# Fitting a Small Helical Binder to a Greasy Patch Ringed with Charge

The site on this target poses a mixed chemical problem. Two of its helices and a nearby loop present methionine, leucine, isoleucine and valine side chains, which favor burial against other nonpolar groups. Around them stand arginines, glutamines and threonines, which favor charge partners and hydrogen bonds. A binder has to satisfy both kinds of neighbor at once.

The target is a Fur family transcriptional regulator from an unclassified Jatrophihabitans; proteins of this family typically bind DNA in response to metal ions. The binder is a 74-residue minibinder with three helices. Every structure and outcome below is computed, not measured, so experiments could tell a different story.

Target sequence: MTPQRQRVMDAVTQLVHATPDQVAEATPDVDLTTVYRTLEVLEQIGMLAHTHLGHGAPSYRLADDDHIHVVCHHCSAVVDAPAGLADDLAARLLDERGFHLDRSHFTVFGTCADCAAGGLHG

Starting binder sequence: SEKMREIYREFGEILREALKNDIDVEEFREILEEFAEKAAEILEDEEEAERLEDIVEAAFIFHQWMMRRRRRRQ

Folding the sequences together gives this model.
């Protein structure tokens, strides 16, 4: 086992959600190509899953994480919400539109309480 | 390729089963080596061999890491 790949795995776990660039910043001894390759292999064998939290590169997380990700547009904070939070939305989409919500690629964007309160400072 | 996709799937299954049964690091390494030898018999070129090595190494790293998290008892 290479120390470089172990550092990549540690970084992914510590970040909860990690783009390849974030993993590379946490693992300065590992070049970016190695970071991308390791994340791809771990996804291919089913240990990581990816999702898009914005317009950039995909964010990776452990595949056993069954949560919905809620992202603040202002501070980029990610809040893990229980998967059941989307149950009513998914049911209504199916009943009303025949649409099957892809929970593995479902991200909610908005403004967190701290940022909303900060906007009320004035 | 389809055979590489099958290899990815089989390594994922082996890893999941090893974690489920708390197979220790040394025993898991032996299992990985055995499976890798069998997978190598169907490889056609050096690129596939390099991919197999990447898969084996990633599976070993992930298993070791997960076993450490589980043994951090409380």
């Amino acid at each position: 086992m290479t120390p470089q790949r172990q550092r990549v795995m540690d970084a992914v776990t510590q970040l909860v959600h990690a783009t390849p660039d974030q993993v590379a910043e946490a693992t300065p001894d590992v070049d970016l190509t190695t970071v991308y390759r390791t994340l791809e292999v771990l996804e291919q064998i089913g240990m990581l899953a990816h999702t898009h939290l914005g317009h950039g590169a995909p964010s990776y997380r452990l595949a056993d994480d069954d949560h919905i990700h809620v992202v603040c547009h202002h501070c980029s904070a990610v809040v893990d919400a229980p998967a059941g939070l989307a149950d009513d939305l998914a049911a209504r989409l199916l009943d009303e539109r025949g649409f099957h919500l892809d929970r593995s690629h479902f991200t909610v964007f908005g403004t967190c309480a701290d940022c909303a309160a900060g906007g009320l400072h004035g | 390729s389809e055979k590489m996709r099958e290899i990815y799937r089989e390594f994922g299954e082996i890893l999941r089963e090893a974690l489920k049964n708390d197979i220790d690091v040394e025993e898991f390494r032996e299992i990985l080596e055995e499976f890798a030898e069998k997978a190598a018999e169907i490889l056609e070129d050096e690129e596939e061999a390099e991919r197999l090595e990447d898969i084996v190494e990633a599976a070993f790293i992930f298993h070791q890491w997960m076993m450490r998290r589980r043994r951090r008892r409380q």

On the target, Met9, Val41, Leu42, Ile45 and Met47 supply much of the nonpolar surface, while Arg5 and Arg37 supply positive charge. Each candidate is the incumbent plus one or more swaps, and it replaces the incumbent only if it is predicted to bind better. The starting design is the first incumbent.

## 1. Glu57Asp

Glu57 sits on the binder's helix 3. The model does not settle on a reliable placement for the starting design, so its contacts cannot be read. The swap keeps the negative charge but shortens the side chain by one carbon.

Glu57Asp appears to have almost no effect on predicted binding to the target, and the incumbent stays. The candidate's placement is also unsettled. Conserved charge is a plausible reason for the small change.

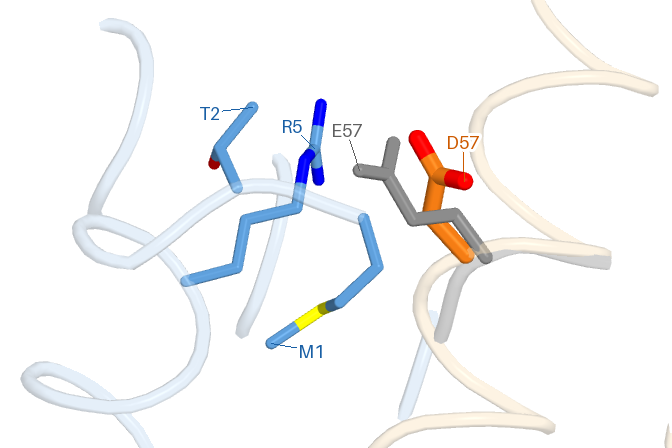
Glu57Asp on the binder, with the old side chain in gray, the new one in orange, and target residues Met1, Thr2 and Arg5 in blue. The close-ups each come from a single predicted structure, whose polar contacts are dashed; some don't hold up in repeat predictions, and the text doesn't count them.

## 2. Phe62Arg

Phe62 is also on helix 3, and its contacts in the incumbent remain unresolved. The swap trades a nonpolar aromatic ring for a long, positively charged side chain.

Predicted binding to the target after Phe62Arg: reduced, tentatively. The incumbent stays. No dependable contacts emerge for Arg62 either. One inference is that a charged group is a poor substitute for a nonpolar ring on a surface with so much greasy character.

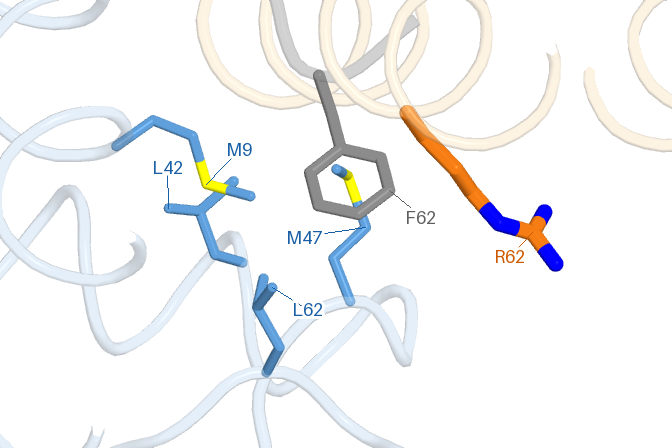
Phe62Arg on the binder, drawn with target residues Met9, Leu42, Met47 and Leu62.

## 3. Arg16Tyr

Arg16 lies on helix 1, with no trustworthy contacts to report in the incumbent. Tyrosine removes the positive charge and brings an aromatic ring with a hydroxyl.

Where Arg16Tyr is made, this binder's predicted affinity slips, and the incumbent is kept. The new residue's contacts are equally uncertain. Loss of the charged, strongly hydrogen-bonding arginine may contribute, though no contact confirms it.

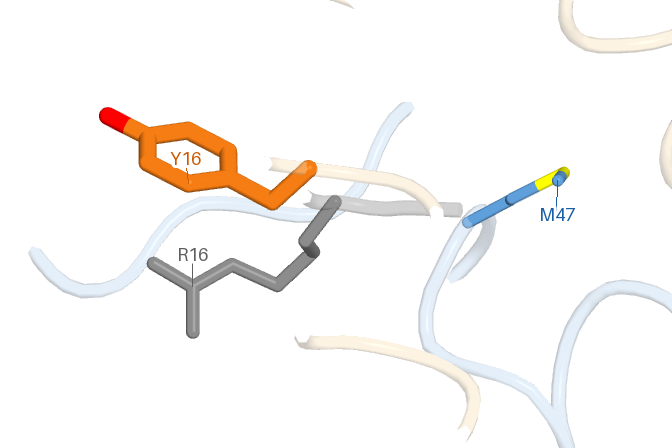
Arg16Tyr on the binder, drawn with target residue Met47.

## 4. Ala59Pro

Ala59 is a small residue within helix 3, and what it touches in the incumbent is unclear. Proline is still compact, but its ring closes onto the backbone and removes the hydrogen that a helix normally uses for bonding.

Ala59Pro appears to impair predicted binding to the target, so the incumbent remains. The modelled placement is still unreliable. The likely reason lies in the binder itself: proline tends to disturb the middle of a helix.

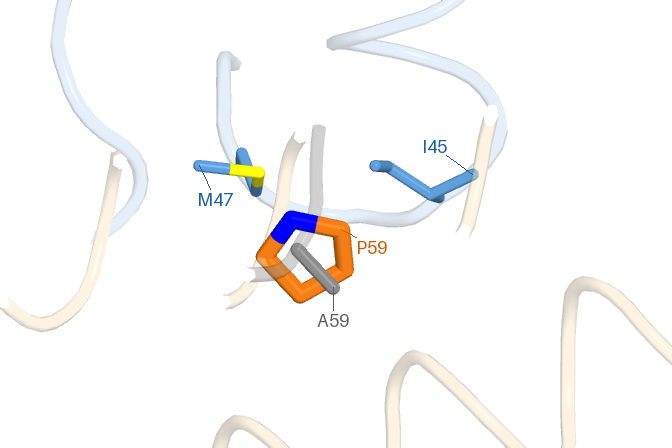
Ala59Pro on the binder, with the old binder laid onto the new pose and target residues Ile45 and Met47 drawn.

## 5. Tyr8Leu

Tyr8 is on helix 1, and its contacts in the incumbent cannot be assigned. Leucine keeps nonpolar bulk but gives up both the aromatic ring and the hydroxyl.

Predicted binding to the target after Tyr8Leu: reduced, tentatively. The incumbent holds. Leu8 has no dependable contacts, so the explanation stays loose; the lost ring, the lost hydroxyl or both could matter.

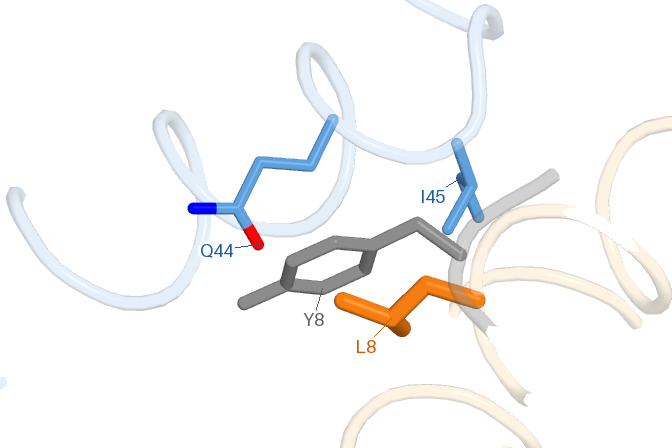
Tyr8Leu on the binder, drawn with target residues Gln44 and Ile45.

## 6. Tyr8His, Asp54Val, Glu57Gln and Phe60Trp

This candidate carries four swaps. Tyr8 is on helix 1; Asp54, Glu57 and Phe60 are on helix 3. None has a readable contact in the incumbent. Together the swaps exchange one ring for a more polar one, remove two negative charges and enlarge another aromatic residue.

Where these four swaps are made together, this binder's predicted affinity slips, and the incumbent stays. Contacts remain unresolved. Losing two acids near a site that contains arginines could be costly, but the bundle cannot show which swap is responsible.

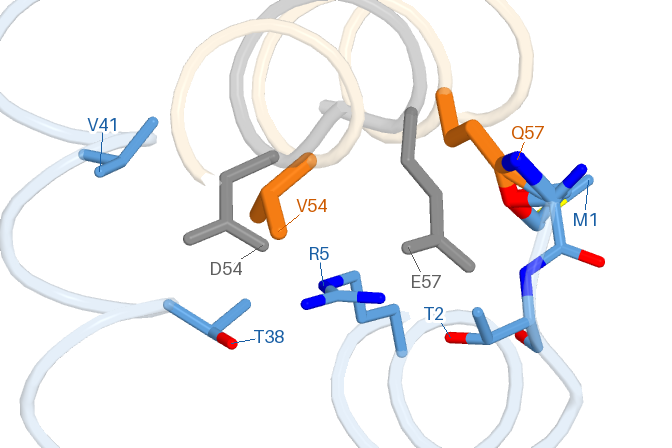
Asp54Val and Glu57Gln from the four-swap candidate, with the old binder laid onto the new pose and target residues Met1, Thr2, Arg5, Thr38 and Val41 drawn.

## 7. Ile61Ala

Ile61 is on helix 3, again without a readable contact in the incumbent. Alanine stays nonpolar but removes most of the side chain's bulk.

Ile61Ala appears to improve predicted binding to the target, by a large margin, and this candidate becomes the incumbent. Ala61 now rests against the target's Thr2 and Arg5 in a modelled interface that can be read. A likely reason is size: a smaller side chain may let helix 3 sit closer to the target.

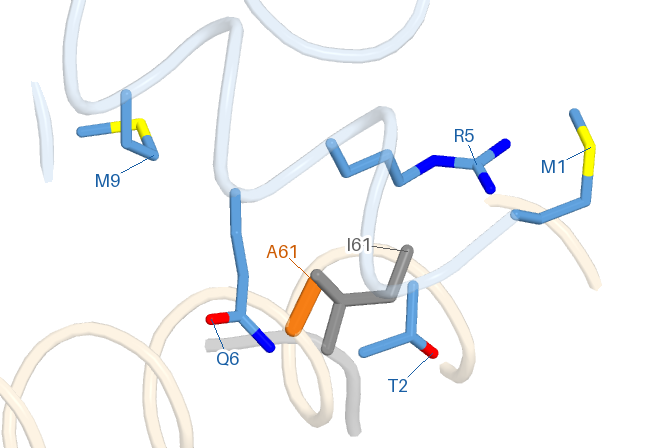
Ile61Ala on the binder, drawn with target residues Met1, Thr2, Arg5, Gln6 and Met9.

## 8. Asp54Asn

In the new incumbent, Asp54 on helix 3 makes only slight contact with the target's Arg5, Arg37 and Val41. Asparagine has nearly the same size but no charge.

Predicted binding to the target after Asp54Asn: reduced, tentatively. The incumbent stays. Asn54 lies against Arg37, and the binder's Tyr8 gains a hydrogen bond to Gln44, while its Arg51 loses a salt bridge with the target's Glu40. Removing a negative charge near two arginines is a reasonable explanation.

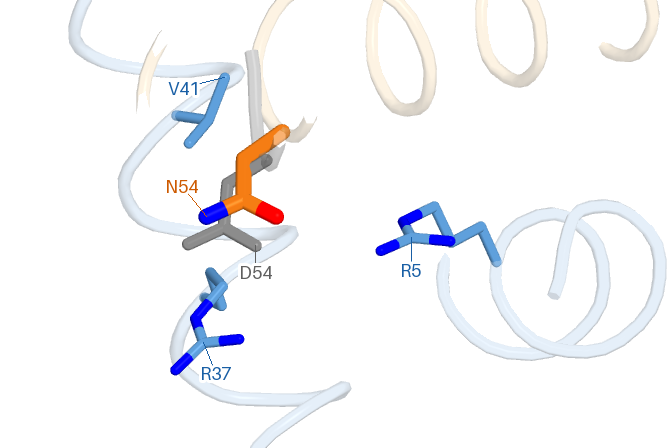
Asp54Asn on the binder, drawn with target residues Arg5, Arg37 and Val41.

## 9. Phe11Pro

Phe11, on helix 1, has a light contact with the target's Ile45. The swap replaces a large aromatic side chain with proline's compact ring, which also restricts the backbone.

Where Phe11Pro is made, this binder's predicted affinity slips badly, leaving the incumbent in place. Pro11 has no lasting contact. Elsewhere on the binder, Leu15 leaves Met47 and Trp65 leaves Gln6, although Leu19 now reaches Met47. Proline's disruption of helix 1 probably outweighs the loss of one light contact.

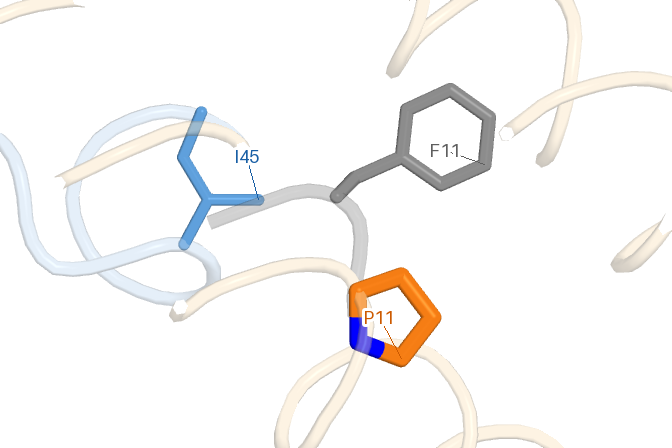
Phe11Pro on the binder, drawn with target residue Ile45.

## 10. Asp54Trp

The incumbent's Asp54 still has its slight contacts with Arg5, Arg37 and Val41. This time the replacement is a large aromatic residue, again without a negative charge.

Asp54Trp appears to impair predicted binding to the target, and the incumbent remains. Trp54 does settle against Arg37. Its greater bulk apparently does not make up for the missing charge, which is consistent with the result for asparagine.

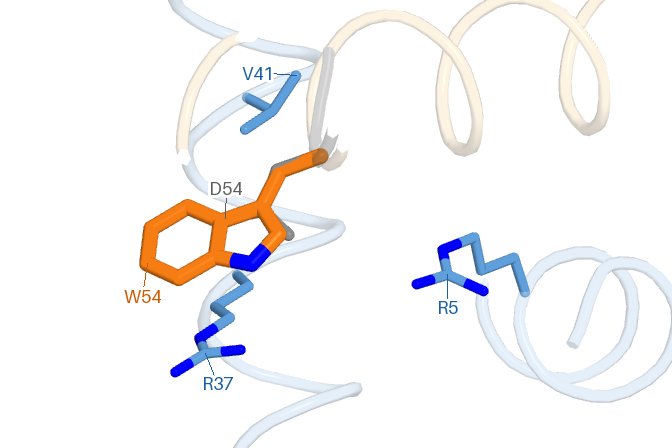
Asp54Trp on the binder, drawn with target residues Arg5, Arg37 and Val41.

## 11. Arg69Ala

Arg69 is toward the end of helix 3 and only grazes the target's Leu62. Alanine removes the positive charge and nearly all of the reach.

Predicted binding to the target after Arg69Ala: reduced, tentatively, but by a large amount. The incumbent stays. Ala69 has no lasting contact. On the binder, Ala61 leaves Thr2 and Trp65 leaves Gln6, while Glu57 moves against Met1. The original graze seems too minor to explain so large a drop, and the contacts do not supply a clear cause.

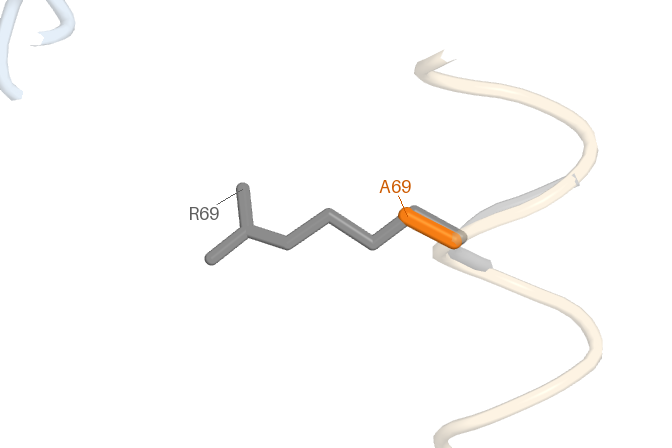
Arg69Ala on the binder, with the old binder laid onto the new pose and no target residue close enough to be drawn.

## 12. Phe62Trp

Phe62 can now be read: it is buried against the target's Met9, Leu42, Met47 and Leu62. Tryptophan stays aromatic but is larger.

Where Phe62Trp is made, this binder's predicted affinity slips by a large margin, and the incumbent is kept. Trp62 holds all four contacts and adds Leu48. Binder Asp54 gains a salt bridge with Arg5, and Ala61 reaches Met9. However, Ala58 leaves Leu42, and both Phe60 and Ala61 leave Thr2. The larger ring may crowd its neighbors out of a better fit.

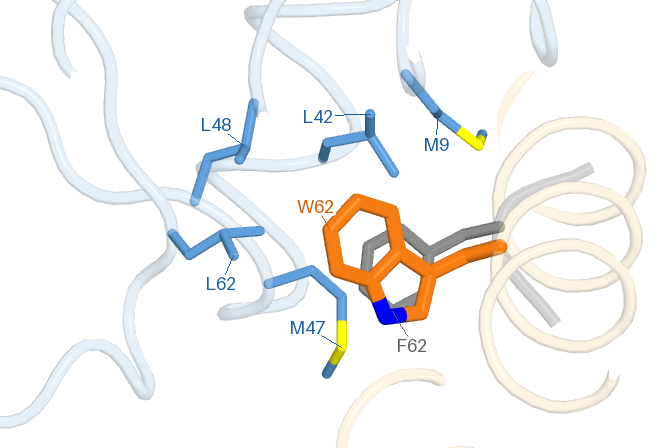
Phe62Trp on the binder, drawn with target residues Met9, Leu42, Met47, Leu48 and Leu62.

## 13. Ala58Ile

Ala58, on helix 3, touches the target's Val41 and Leu42. Isoleucine keeps the position nonpolar and adds bulk.

Ala58Ile appears to improve predicted binding to the target, and this candidate is the new incumbent. Ile58 keeps both contacts and adds Arg5 and Thr38. The backbone of binder Ala61 also gains a hydrogen bond to Gln6. In exchange, Ile55 leaves Val41, Phe60 leaves Thr2 and Ala61 leaves Arg5. Greater nonpolar contact is the likely benefit.

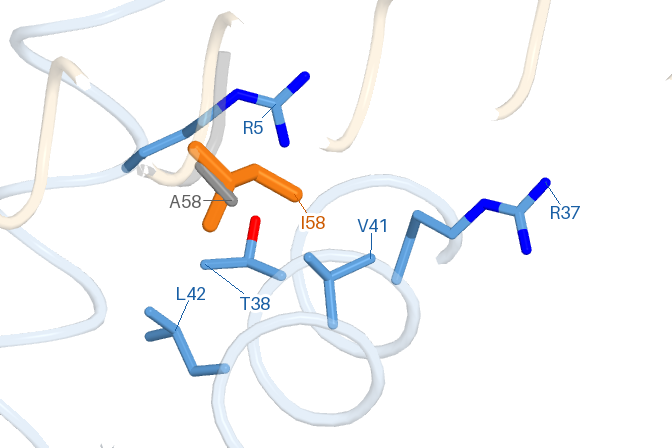
Ala58Ile on the binder, drawn with target residues Arg5, Arg37, Thr38, Val41 and Leu42.

## 14. Phe62Val

In this incumbent, Phe62 still packs against Met9, Leu42, Met47 and Leu62. Valine remains nonpolar but is much smaller and has no ring.

Predicted binding to the target after Phe62Val: reduced, tentatively, and by a large amount. The incumbent stays. The model no longer gives a reliable placement, so Val62's contacts cannot be listed. Valine probably fills too little of the space that phenylalanine occupied.

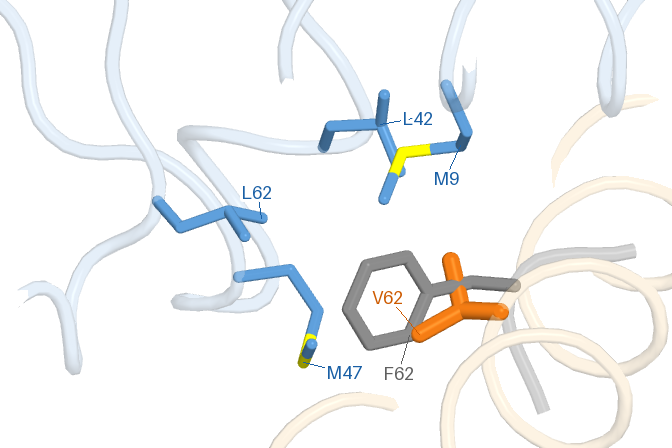
Phe62Val on the binder, drawn with target residues Met9, Leu42, Met47 and Leu62.

## 15. Ile23Thr, Glu34Arg, Asp54Glu and Ala59Ser

Four swaps come together here. Ile23 in a loop, Glu34 on helix 2 and Ala59 on helix 3 have no lasting target contact. Asp54 packs against Arg37 and forms a salt bridge with it; glutamate preserves that charge on a longer side chain.

Where these four swaps are made together, this binder's predicted affinity climbs, and the candidate becomes the incumbent. Glu54 keeps the salt bridge, Ser59 comes lightly into contact with Ile45, and binder Tyr8 now packs on Val41. Thr23 and Arg34 remain without lasting target contacts. The retained charge fits the site, but the gain cannot be assigned to any one swap.

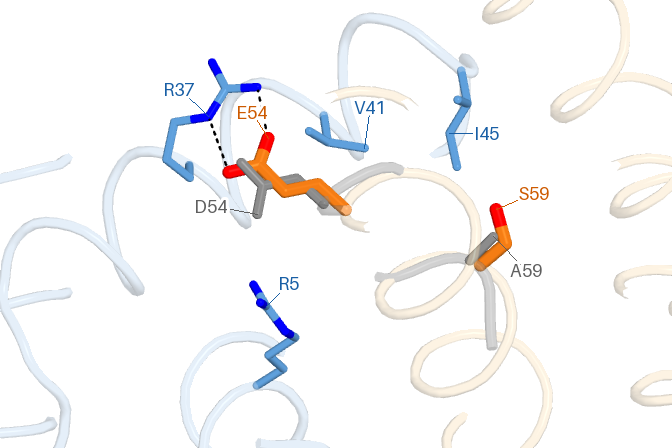
Asp54Glu and Ala59Ser from the four-swap candidate, drawn with target residues Arg5, Arg37, Val41 and Ile45.

## 16. Phe62Trp, on the current incumbent

The larger ring is placed in a changed setting. Phe62 again packs against Met9, Leu42, Met47 and Leu62.

Phe62Trp appears to impair predicted binding to the target, and the incumbent remains. Trp62 keeps the same four contacts, and Tyr8 gains a hydrogen bond to Gln44. Meanwhile, binder Ala61 leaves Thr2 and Trp65 leaves Leu62. As before, excess size at position 62 may disturb the surrounding fit.

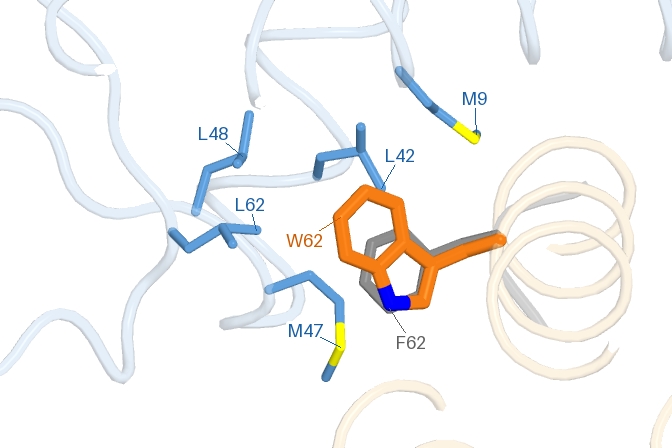
Phe62Trp on the current incumbent, drawn with target residues Met9, Leu42, Met47, Leu48 and Leu62.

## The resulting design

The overall best is the candidate that combined Ile23Thr, Glu34Arg, Asp54Glu and Ala59Ser, built on the earlier Ile61Ala and Ala58Ile swaps. It is predicted to bind far better than the starting design, with a confidently modelled interface.

Final binder sequence: SEKMREIYREFGEILREALKNDTDVEEFREILERFAEKAAEILEDEEEAERLEEIVEISFAFHQWMMRRRRRRQ

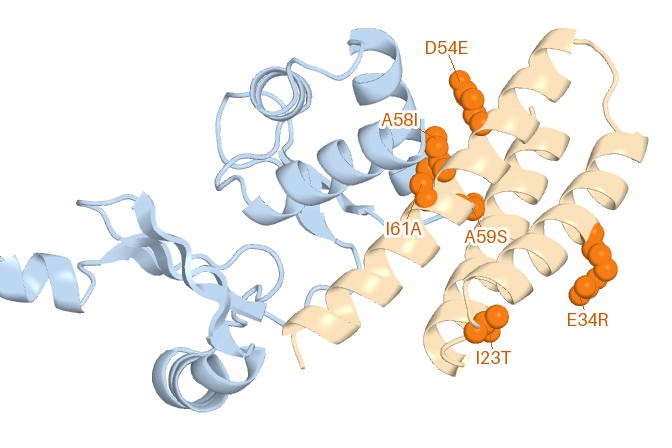
The whole final complex, with the target in pale blue, the binder in pale orange, and the side chains that differ from the start as orange spheres.

## What this target wants from a binder

The predictions favor a helix 3 that carries most of the interface. At its nonpolar center, position 62 favors phenylalanine: arginine, valine and tryptophan all fare worse. Isoleucine is favored over alanine at 58, where it meets Arg5, Thr38, Val41 and Leu42, while alanine is strongly favored over isoleucine at 61. More bulk helps only where there is room. Trp65 also makes broad contacts, though no swap tests it.

Near Arg5 and Arg37, the predictions favor acids. Glu54 and Glu57 form salt bridges with Arg37 and Arg5, respectively. At 54, uncharged asparagine and tryptophan both fare worse; glutamate looks suitable, but it arrived with three other swaps. At 57, aspartate performs about as well as glutamate. Arg51 sits close to the like-charged Arg37, a possible weakness that remains untested.

Helix 1 adds a second edge. Tyr8 packs on Val41, Gln44 and Ile45, and leucine is disfavored there. Arg16 packs on Met47 and hydrogen-bonds to the backbone of Ile45; tyrosine is disfavored. Along the polar rim, Gln64 and Arg68 hydrogen-bond to Gln6, and Arg73 does so to His67, all untested by swaps.

The predictions advise against proline at 11 or 59, within the helices, and against alanine at 69, although the reason for that last loss remains unclear.